A binder for the large ribosomal subunit protein uL24 faces a site where positively charged side chains lie beside exposed nonpolar ones. The chemical problem is to cover the nonpolar surface without stripping water from charges that find no partner.

The target sequence is MRNRVEQSPSSAGIKKGDQVRVMTGRDRGKTGRVLAVNPAKRTVMVEHANMIKRHTRANPSKNVKGGVLEKEGSMSISNILLLCPACNKGTRLGHKVLPDGTKERICRRCGNTLEK

The starting binder, a minibinder of 94 residues, is SKEEAFDMLEDLLELIIDKMKMPEEQAVAMSNMKDVEEVAEESGDPELQRMTKELVRKIREAYRKYRNDPEAFYRFVKREVREFLARMKKLKAQ

Predicted complex (target, then binder):
């Protein structure tokens, strides 16, 4: 079958380090930086959002004391919205191809670059 | 604040339309109707609340009506949300 082209779907343009807002669920309205992106599952982990409790095993040689820790769980990338630092609002991504052929993300609201 | 709730509702509805374009995401988008109603409640604006309850009711009815035609459902929701956003923009400007 010739259907491998879409087996690794994009992260919808969201990158680690982006500021985002959670748009649905209990954490709706929270903002934070993207800690991790899983493009295959289309999930992200957002700083201080979707906090969950995990049991961890003790590991004295790494100074890990085991127990219950809080950490960010994954959430669907379709439930977050990128925040544009220039207009400080949620934005949809646009793209601009630079003269050297590279693709730059832009804010569709104000047109400013989202690249750092 | 009331202005923040209006902005949030606009962004949420556009995100929902994007999900509805894909038939496999329509059920998930329907679960987001709760978020839509909650944002409208947070606004404290009675007219927005009434408009939103009517919108959600229409979308839920259409989901049942078009259960075998996801493209028709998407077109219905897109039209209704666009009309809602236009009305909301006028309400916000008052």
């Amino acid at each position: 079958m010739r259907n491998r082209v879409e087996q690794s779907p994009s992260s919808a343009g969201i990158k680690k380090g982006d500021q985002v807002r959670v748009m649905t669920g209990r954490d709706r309205g929270k903002t934070g930086r993207v800690l991790a992106v899983n493009p295959a599952k289309r999930t992200v982990m957002v700083e201080h959002a979707n906090m969950i409790k995990r049991h961890t095993r003790a590991n004295p040689s790494k100074n890990v004391k085991g127990g219950v820790l809080e950490k960010e769980g994954s959430m669907s990338i379709s439930n977050i919205l990128l925040l544009c630092p220039a207009c400080n609002k949620g934005t949809r991504l646009g793209h601009k191809v630079l003269p050297d052929g590279t693709k730059e993300r832009i804010c569709r609201r104000c047109g400013n670059t989202l690249e750092k | 604040s009331k202005e923040e709730a209006f902005d949030m509702l606009e962004d949420l509805l556009e995100l929902i339309i994007d999900k509805m374009k894909m038939p496999e995401e329509q059920a998930v988008a329907m679960s987001n109707m709760k978020d839509v109603e909650e944002v409208a409640e947070e606004s404290g604006d009675p007219e927005l609340q009434r408009m939103t309850k009517e919108l959600v009711r229409k979308i839920r009815e259409a989901y049942r009506k078009y259960r075998n035609d996801p493209e028709a459902f998407y077109r219905f929701v897109k039209r209704e949300v666009r009309e809602f956003l236009a009305r909301m923009k006028k309400l916000k400007a008052q």

All structures and binding outcomes here come from computation, not measurement. The binder's first helix lies against the target's M23 and L81 and reaches its R92 and R109, while the second meets the target's loop at T24, G25 and R28. Each mutant is made from, and compared with, the best binder so far, called the working design.

Where the replacements are E to Q at position 14, D to Q at 18 and D to S at 35, predicted affinity falls sharply. The first two acids paired with the target's R92, while D35 bridged to its R28 and hydrogen-bonded to its G25 backbone. The mutant has no reliable pose, so the loss cannot be assigned to any one acid.

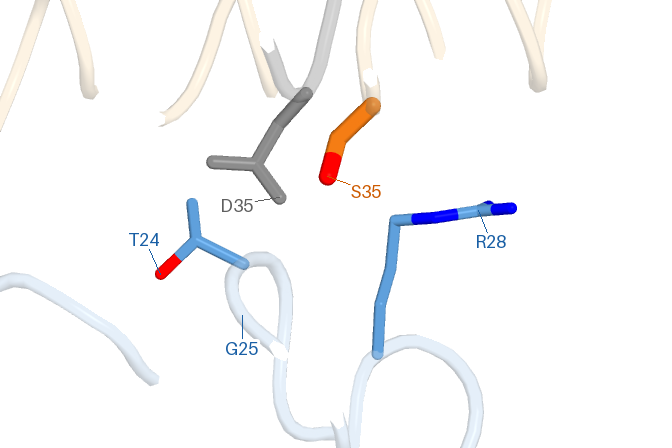
D to S at position 35 beside the target's T24, G25 and R28, with the old side chain gray, the new one orange and target residues blue. Each close-up shows one of several predicted models, with close polar atoms joined by dashes; the text goes by what most predictions agree on, which may be fewer bonds.

Given D to N at position 11, L to M at 12 and 15, and E to N at 38, modelled binding drops steeply. Both methionines pack against the target's M23. However, N11 offers the target's R109 a hydrogen bond in place of a salt bridge, and N38 only grazes its R28, so lost charge pairing is the likelier cause.

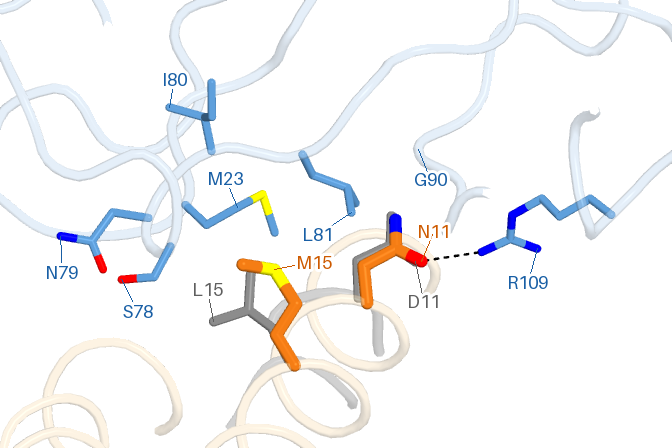
D to N at position 11 and L to M at 15, near the target's M23, L81 and R109.

Predicted binding with D to E at position 7, E to R at 14, L to M at 15 and K to R at 21 improves, and this mutant becomes the working design. The flexible M15 keeps leucine's contact with the target's M23 and also reaches its N79. That may outweigh placing R14 near the target's like-charged R92, though no replacement is isolated. E7 still just brushes the target's K89, and position 21 makes no lasting contact.

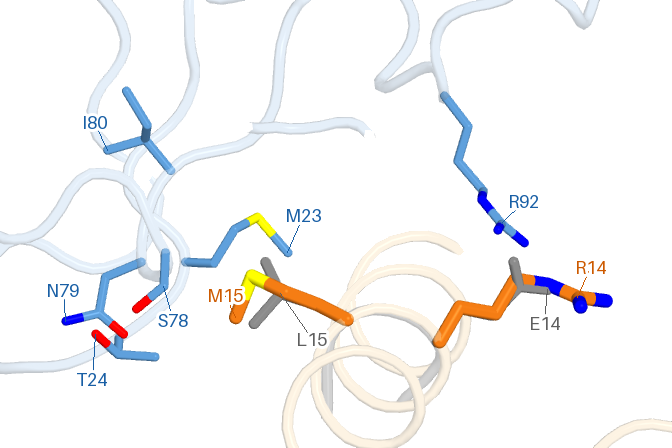
L to M at position 15 and E to R at 14, near the target's M23, N79 and R92.

With I to V at position 16, N to D at 32, K to R at 53 and K to E at 78, the binder is expected to bind about as strongly as the working design, which is retained. Position 32 skims the target's T24 and N79 before and after, and the others lie off the interface.

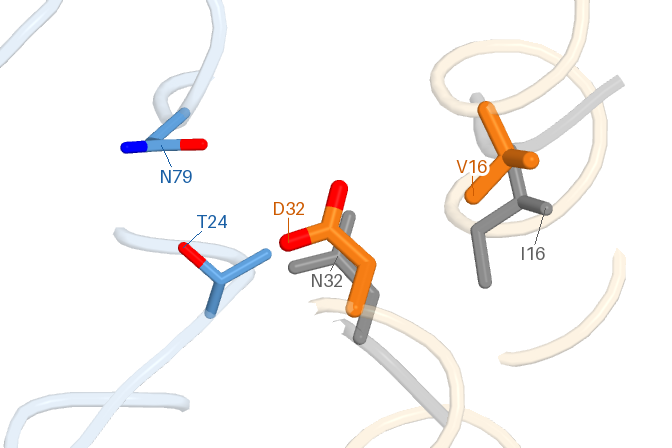
N to D at position 32 and I to V at 16, with the target's T24 and N79.

It would seem that E to D at position 7, L to V at 12, D to T at 35 and E to Q at 42 leave predicted affinity far lower. No dependable pose emerges. Valine has less reach than the leucine that covered the target's M23, and neither threonine nor glutamine can form a salt bridge to its R28.

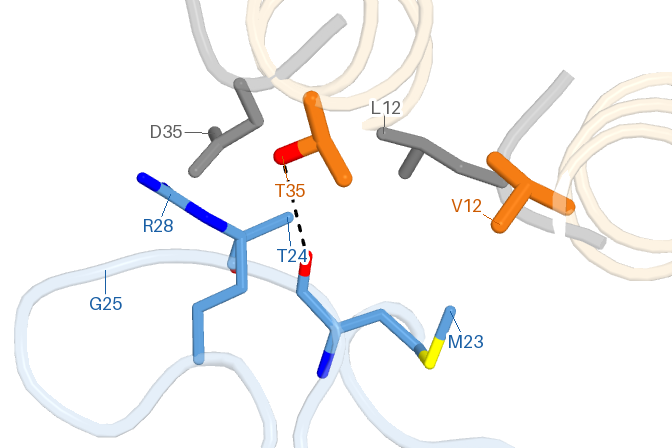
D to T at position 35 and L to V at 12, near the target's M23, G25 and R28.

Where the mutant carries E to Q at position 7, M to W at 8, M to N at 22 and V to D at 39, computed affinity plunges. M8 lay against the target's R21, M23 and R28, and V39 against that same R28. A bulky ring and an acid may both suit this packing poorly, but the pose is too uncertain to tell.

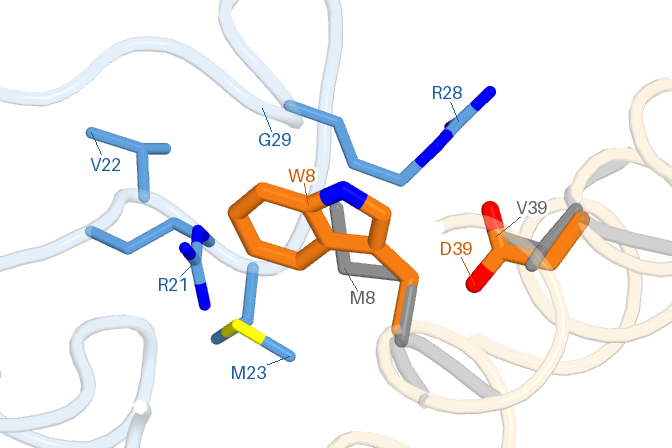
M to W at position 8 and V to D at 39, overlaid on the earlier pose near the target's R21, M23 and R28.

Modelled binding, given D to V at position 11, D to N at 18, K to N at 19 and V to Q at 39, drops greatly. The replacements remove acids facing the target's R109 and R92, shorten the side chain that met its S78 and N79, and make a packing contact with its R28 polar. With no credible pose, the causes remain entangled.

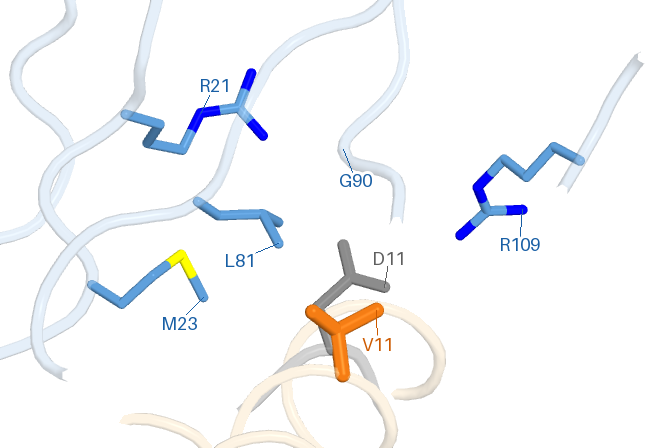
D to V at position 11, near the target's L81 and R109.

Predicted binding with D to S at position 18, E to K at 24, N to D at 32 and E to Q at 42 holds about level, and the working design stands. The salt bridges from D18 to the target's R92 and from E42 to its R28 both disappear. They appear dispensable here, although new packing of M15 on the target's I80 may compensate.

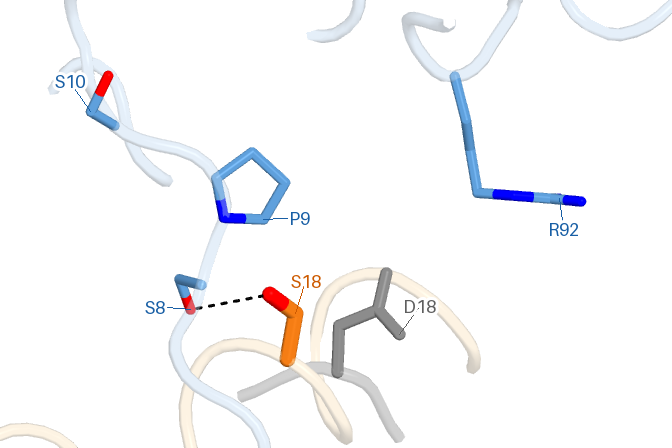
D to S at position 18, with the target's P9 and R92.

A mutant with L to F at position 12, R to K at 21 and V to A at 39 is predicted to bind far more weakly, and has no trustworthy pose. Position 21 had no steady contact, which directs suspicion to the others. A rigid ring may fit the target's M23 badly, and alanine offers its R28 little surface.

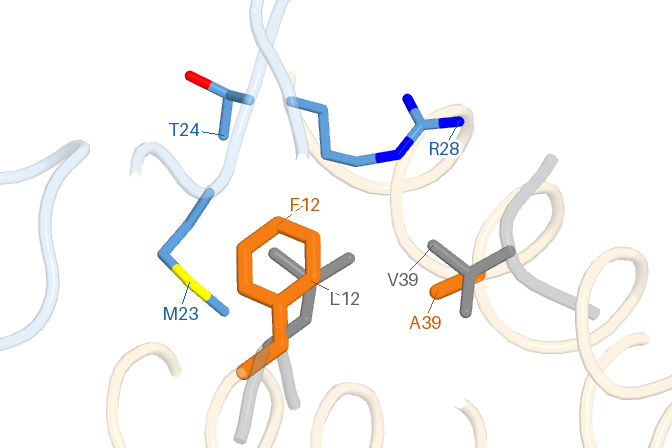
L to F at position 12 and V to A at 39, near the target's M23 and R28.

It appears that E to Q at position 7, D to S at 11, L to F at 12 and E to M at 38 leave computed affinity much lower. The pose is again unresolved. The binder gives up the acids paired with the target's R109 and R28, so the ring at 12 cannot be blamed alone.

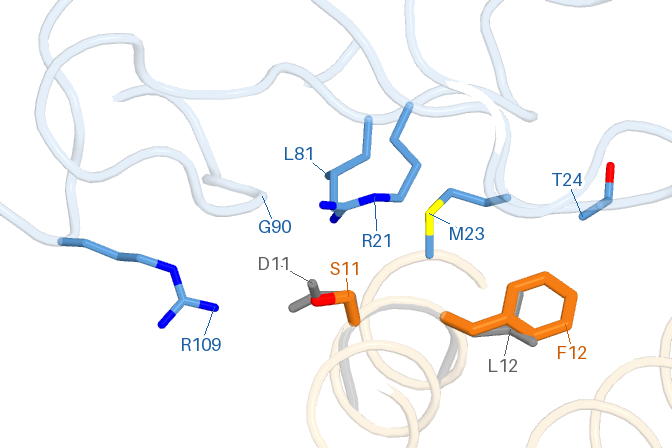
D to S at position 11 and L to F at 12, overlaid on the earlier pose near the target's M23 and R109.

Where E to D at position 7, M to E at 8 and M to L at 15 are made, predicted affinity falls a long way. Positions 7 and 15 revert to their starting residues and keep their contacts. E8 gains a salt bridge to the target's R28 but loses methionine's packing on its R21, M23 and R28, suggesting that an added charge cannot substitute for nonpolar cover here.

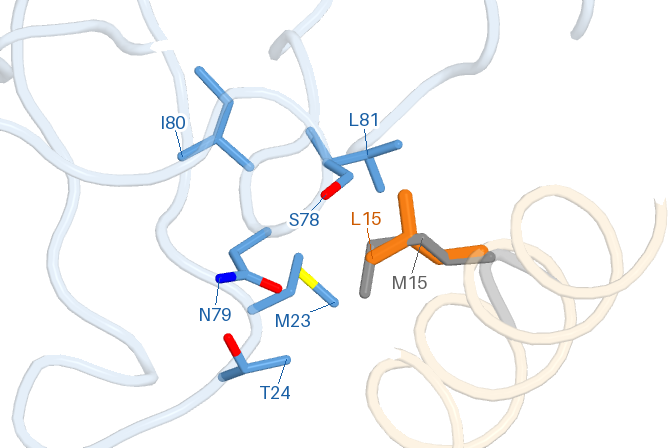
M to L at position 15, near the target's M23 and N79.

Given A to S at position 5, E to M at 25 and V to I at 39, modelled binding rises, and these replacements enter the working design. Isoleucine, one carbon larger than valine, may fit better against the nonpolar stem of the target's R28. M25 only skims the target's S78, S5 makes no steady contact and M8 leaves the target's R21, so the contacts do not clearly explain the gain.

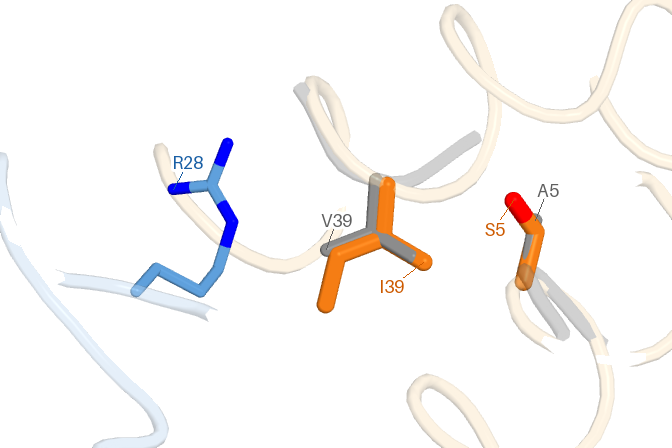
V to I at position 39 and A to S at 5, with the target's R28.

Predicted binding with R to E at position 14, E to D at 38, I to D at 39 and E to Q at 42 worsens greatly. D39 trades packing for a salt bridge to the target's R28, which the shorter D38 no longer reaches and Q42 scarcely touches. E14 does not regain its pairing with the target's R92. L12 also loses the target's M23, and D35 its G25 backbone, suggesting a wider disturbance.

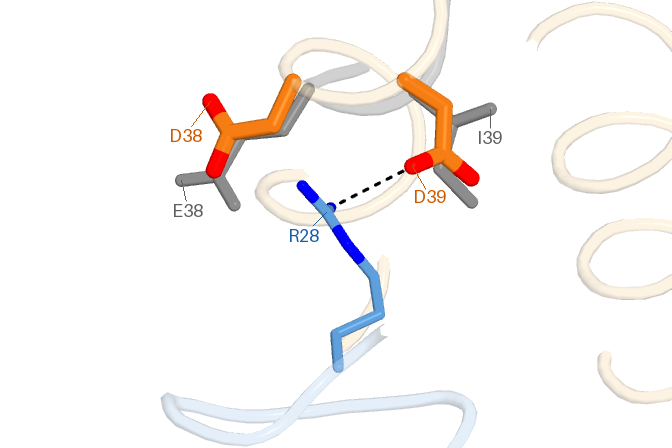
I to D at position 39 and E to D at 38, beside the target's R28.

With M to I at position 8, D to Y at 11 and E to Y at 38, the binder is expected to bind much more weakly. No convincing pose is found. The tyrosines replace charges that complemented the target's R109 and R28, and branched isoleucine may not reproduce methionine's packing on that R28.

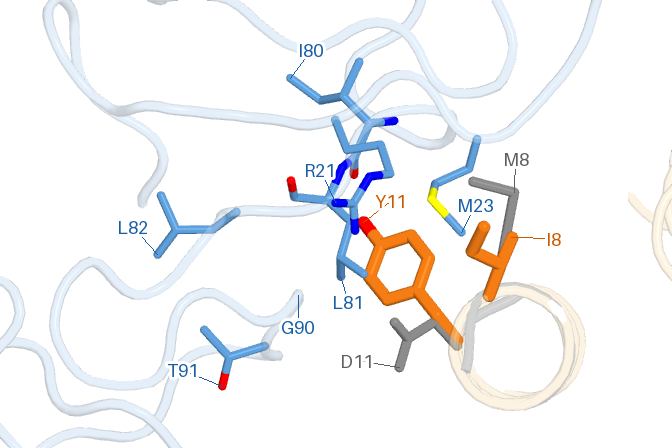
D to Y at position 11 and M to I at 8, overlaid on the earlier pose near the target's R21, M23 and L81.

It would seem that E to I at position 7, M to F at 15 and K to M at 19 leave predicted affinity far lower, with no settled pose. In the working design E7 now pairs with the target's K89, and K19 hydrogen-bonds to its S78 backbone and N79. Nonpolar side chains can do neither, and phenylalanine may be too rigid for the space over the target's M23 and L81.

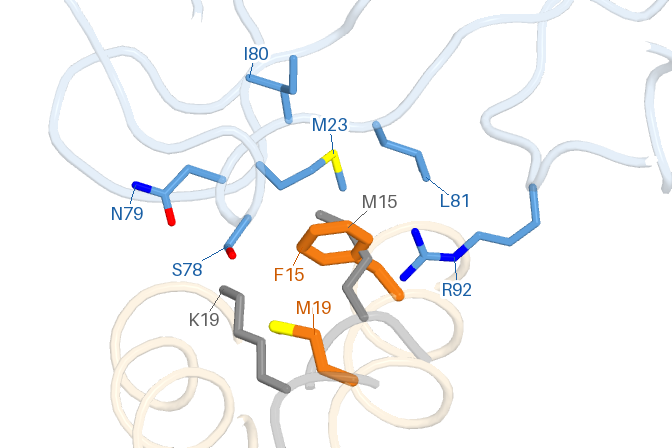
M to F at position 15 and K to M at 19, near the target's M23, S78, N79 and L81.

Where the replacements are D to N at position 11, L to G at 12, N to K at 32 and E to R at 42, computed affinity collapses. The pose is uncertain, but glycine leaves no side chain for the target's M23 and can destabilize a helix. The other replacements all make the binder more positive against a basic site.

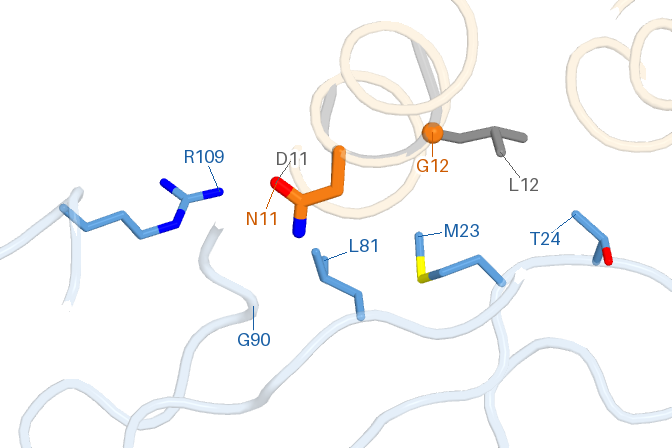
D to N at position 11 and L to G at 12, overlaid on the earlier pose near the target's M23 and R109.

Modelled binding, given D to L at position 11 and both D to Y at 18 and E to Y at 38, drops sharply. L11 packs against the target's L81 and G90, and Y38 against its R28, while Y18 finds no steady partner. The salt bridges from all these positions vanish, as does that from E42, and the new packing apparently cannot repay them.

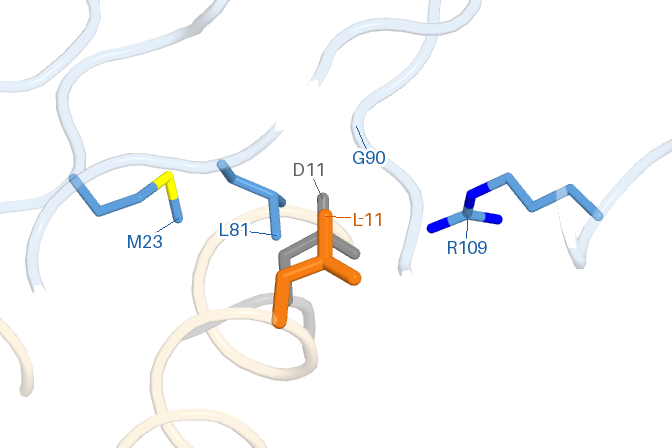
D to L at position 11, near the target's L81, G90 and R109.

Predicted binding with D to N at position 11, D to Q at 18, D to S at 35 and E to S at 38 worsens severely, and no reliable pose remains. These side chains stay polar but lose the charges that met the target's R109, R92 and R28. Hydrogen-bonding capacity alone seems insufficient.

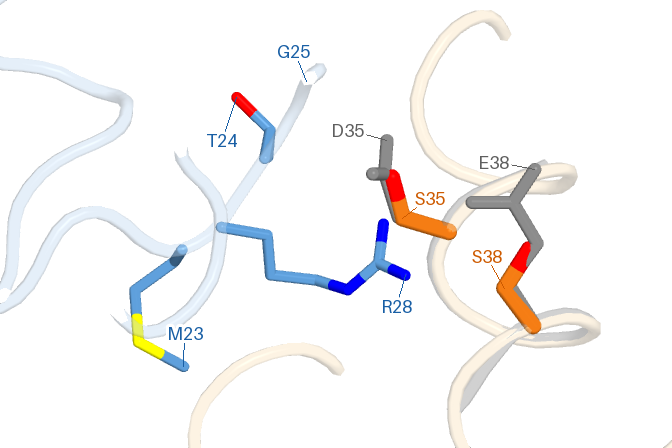
D to S at position 35 and E to S at 38, overlaid on the earlier pose near the target's G25 and R28.

The best design overall carries S5, E7, R14, M15, R21, M25 and I39. It is predicted to bind better than the starting binder, with a confidently modelled interface.

Its sequence is SKEESFEMLEDLLRMIIDKMRMPEMQAVAMSNMKDVEEIAEESGDPELQRMTKELVRKIREAYRKYRNDPEAFYRFVKREVREFLARMKKLKAQ

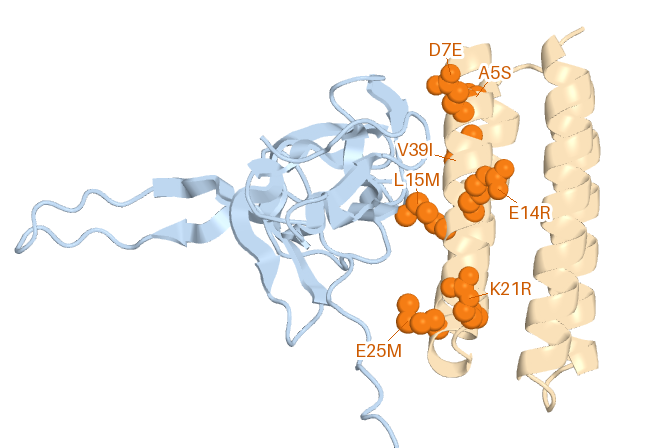
The final complex, with the target pale blue, the binder pale orange and side chains that differ from the start as orange spheres.

The predictions favor a binder that combines well-placed acids with aliphatic packing, though every replacement was tested in company. D11 should face the target's R109, and D35 and E38 its R28, with D35 also accepting a hydrogen bond from the target's G25 backbone. Every mutant that altered one of these fared far worse, whereas the charges at 14, 18 and 42 appear negotiable. L12 and M15 suit the target's M23, M8 and I39 suit the stem of its R28, and K19 supplies hydrogen bonds to its S78 and N79. The changes to avoid are neutralizing the acids at 11, 35 or 38, putting acids at 8 or 39, shrinking the side chains at 12 or 39, and introducing aromatic rings at 8, 12 or 15.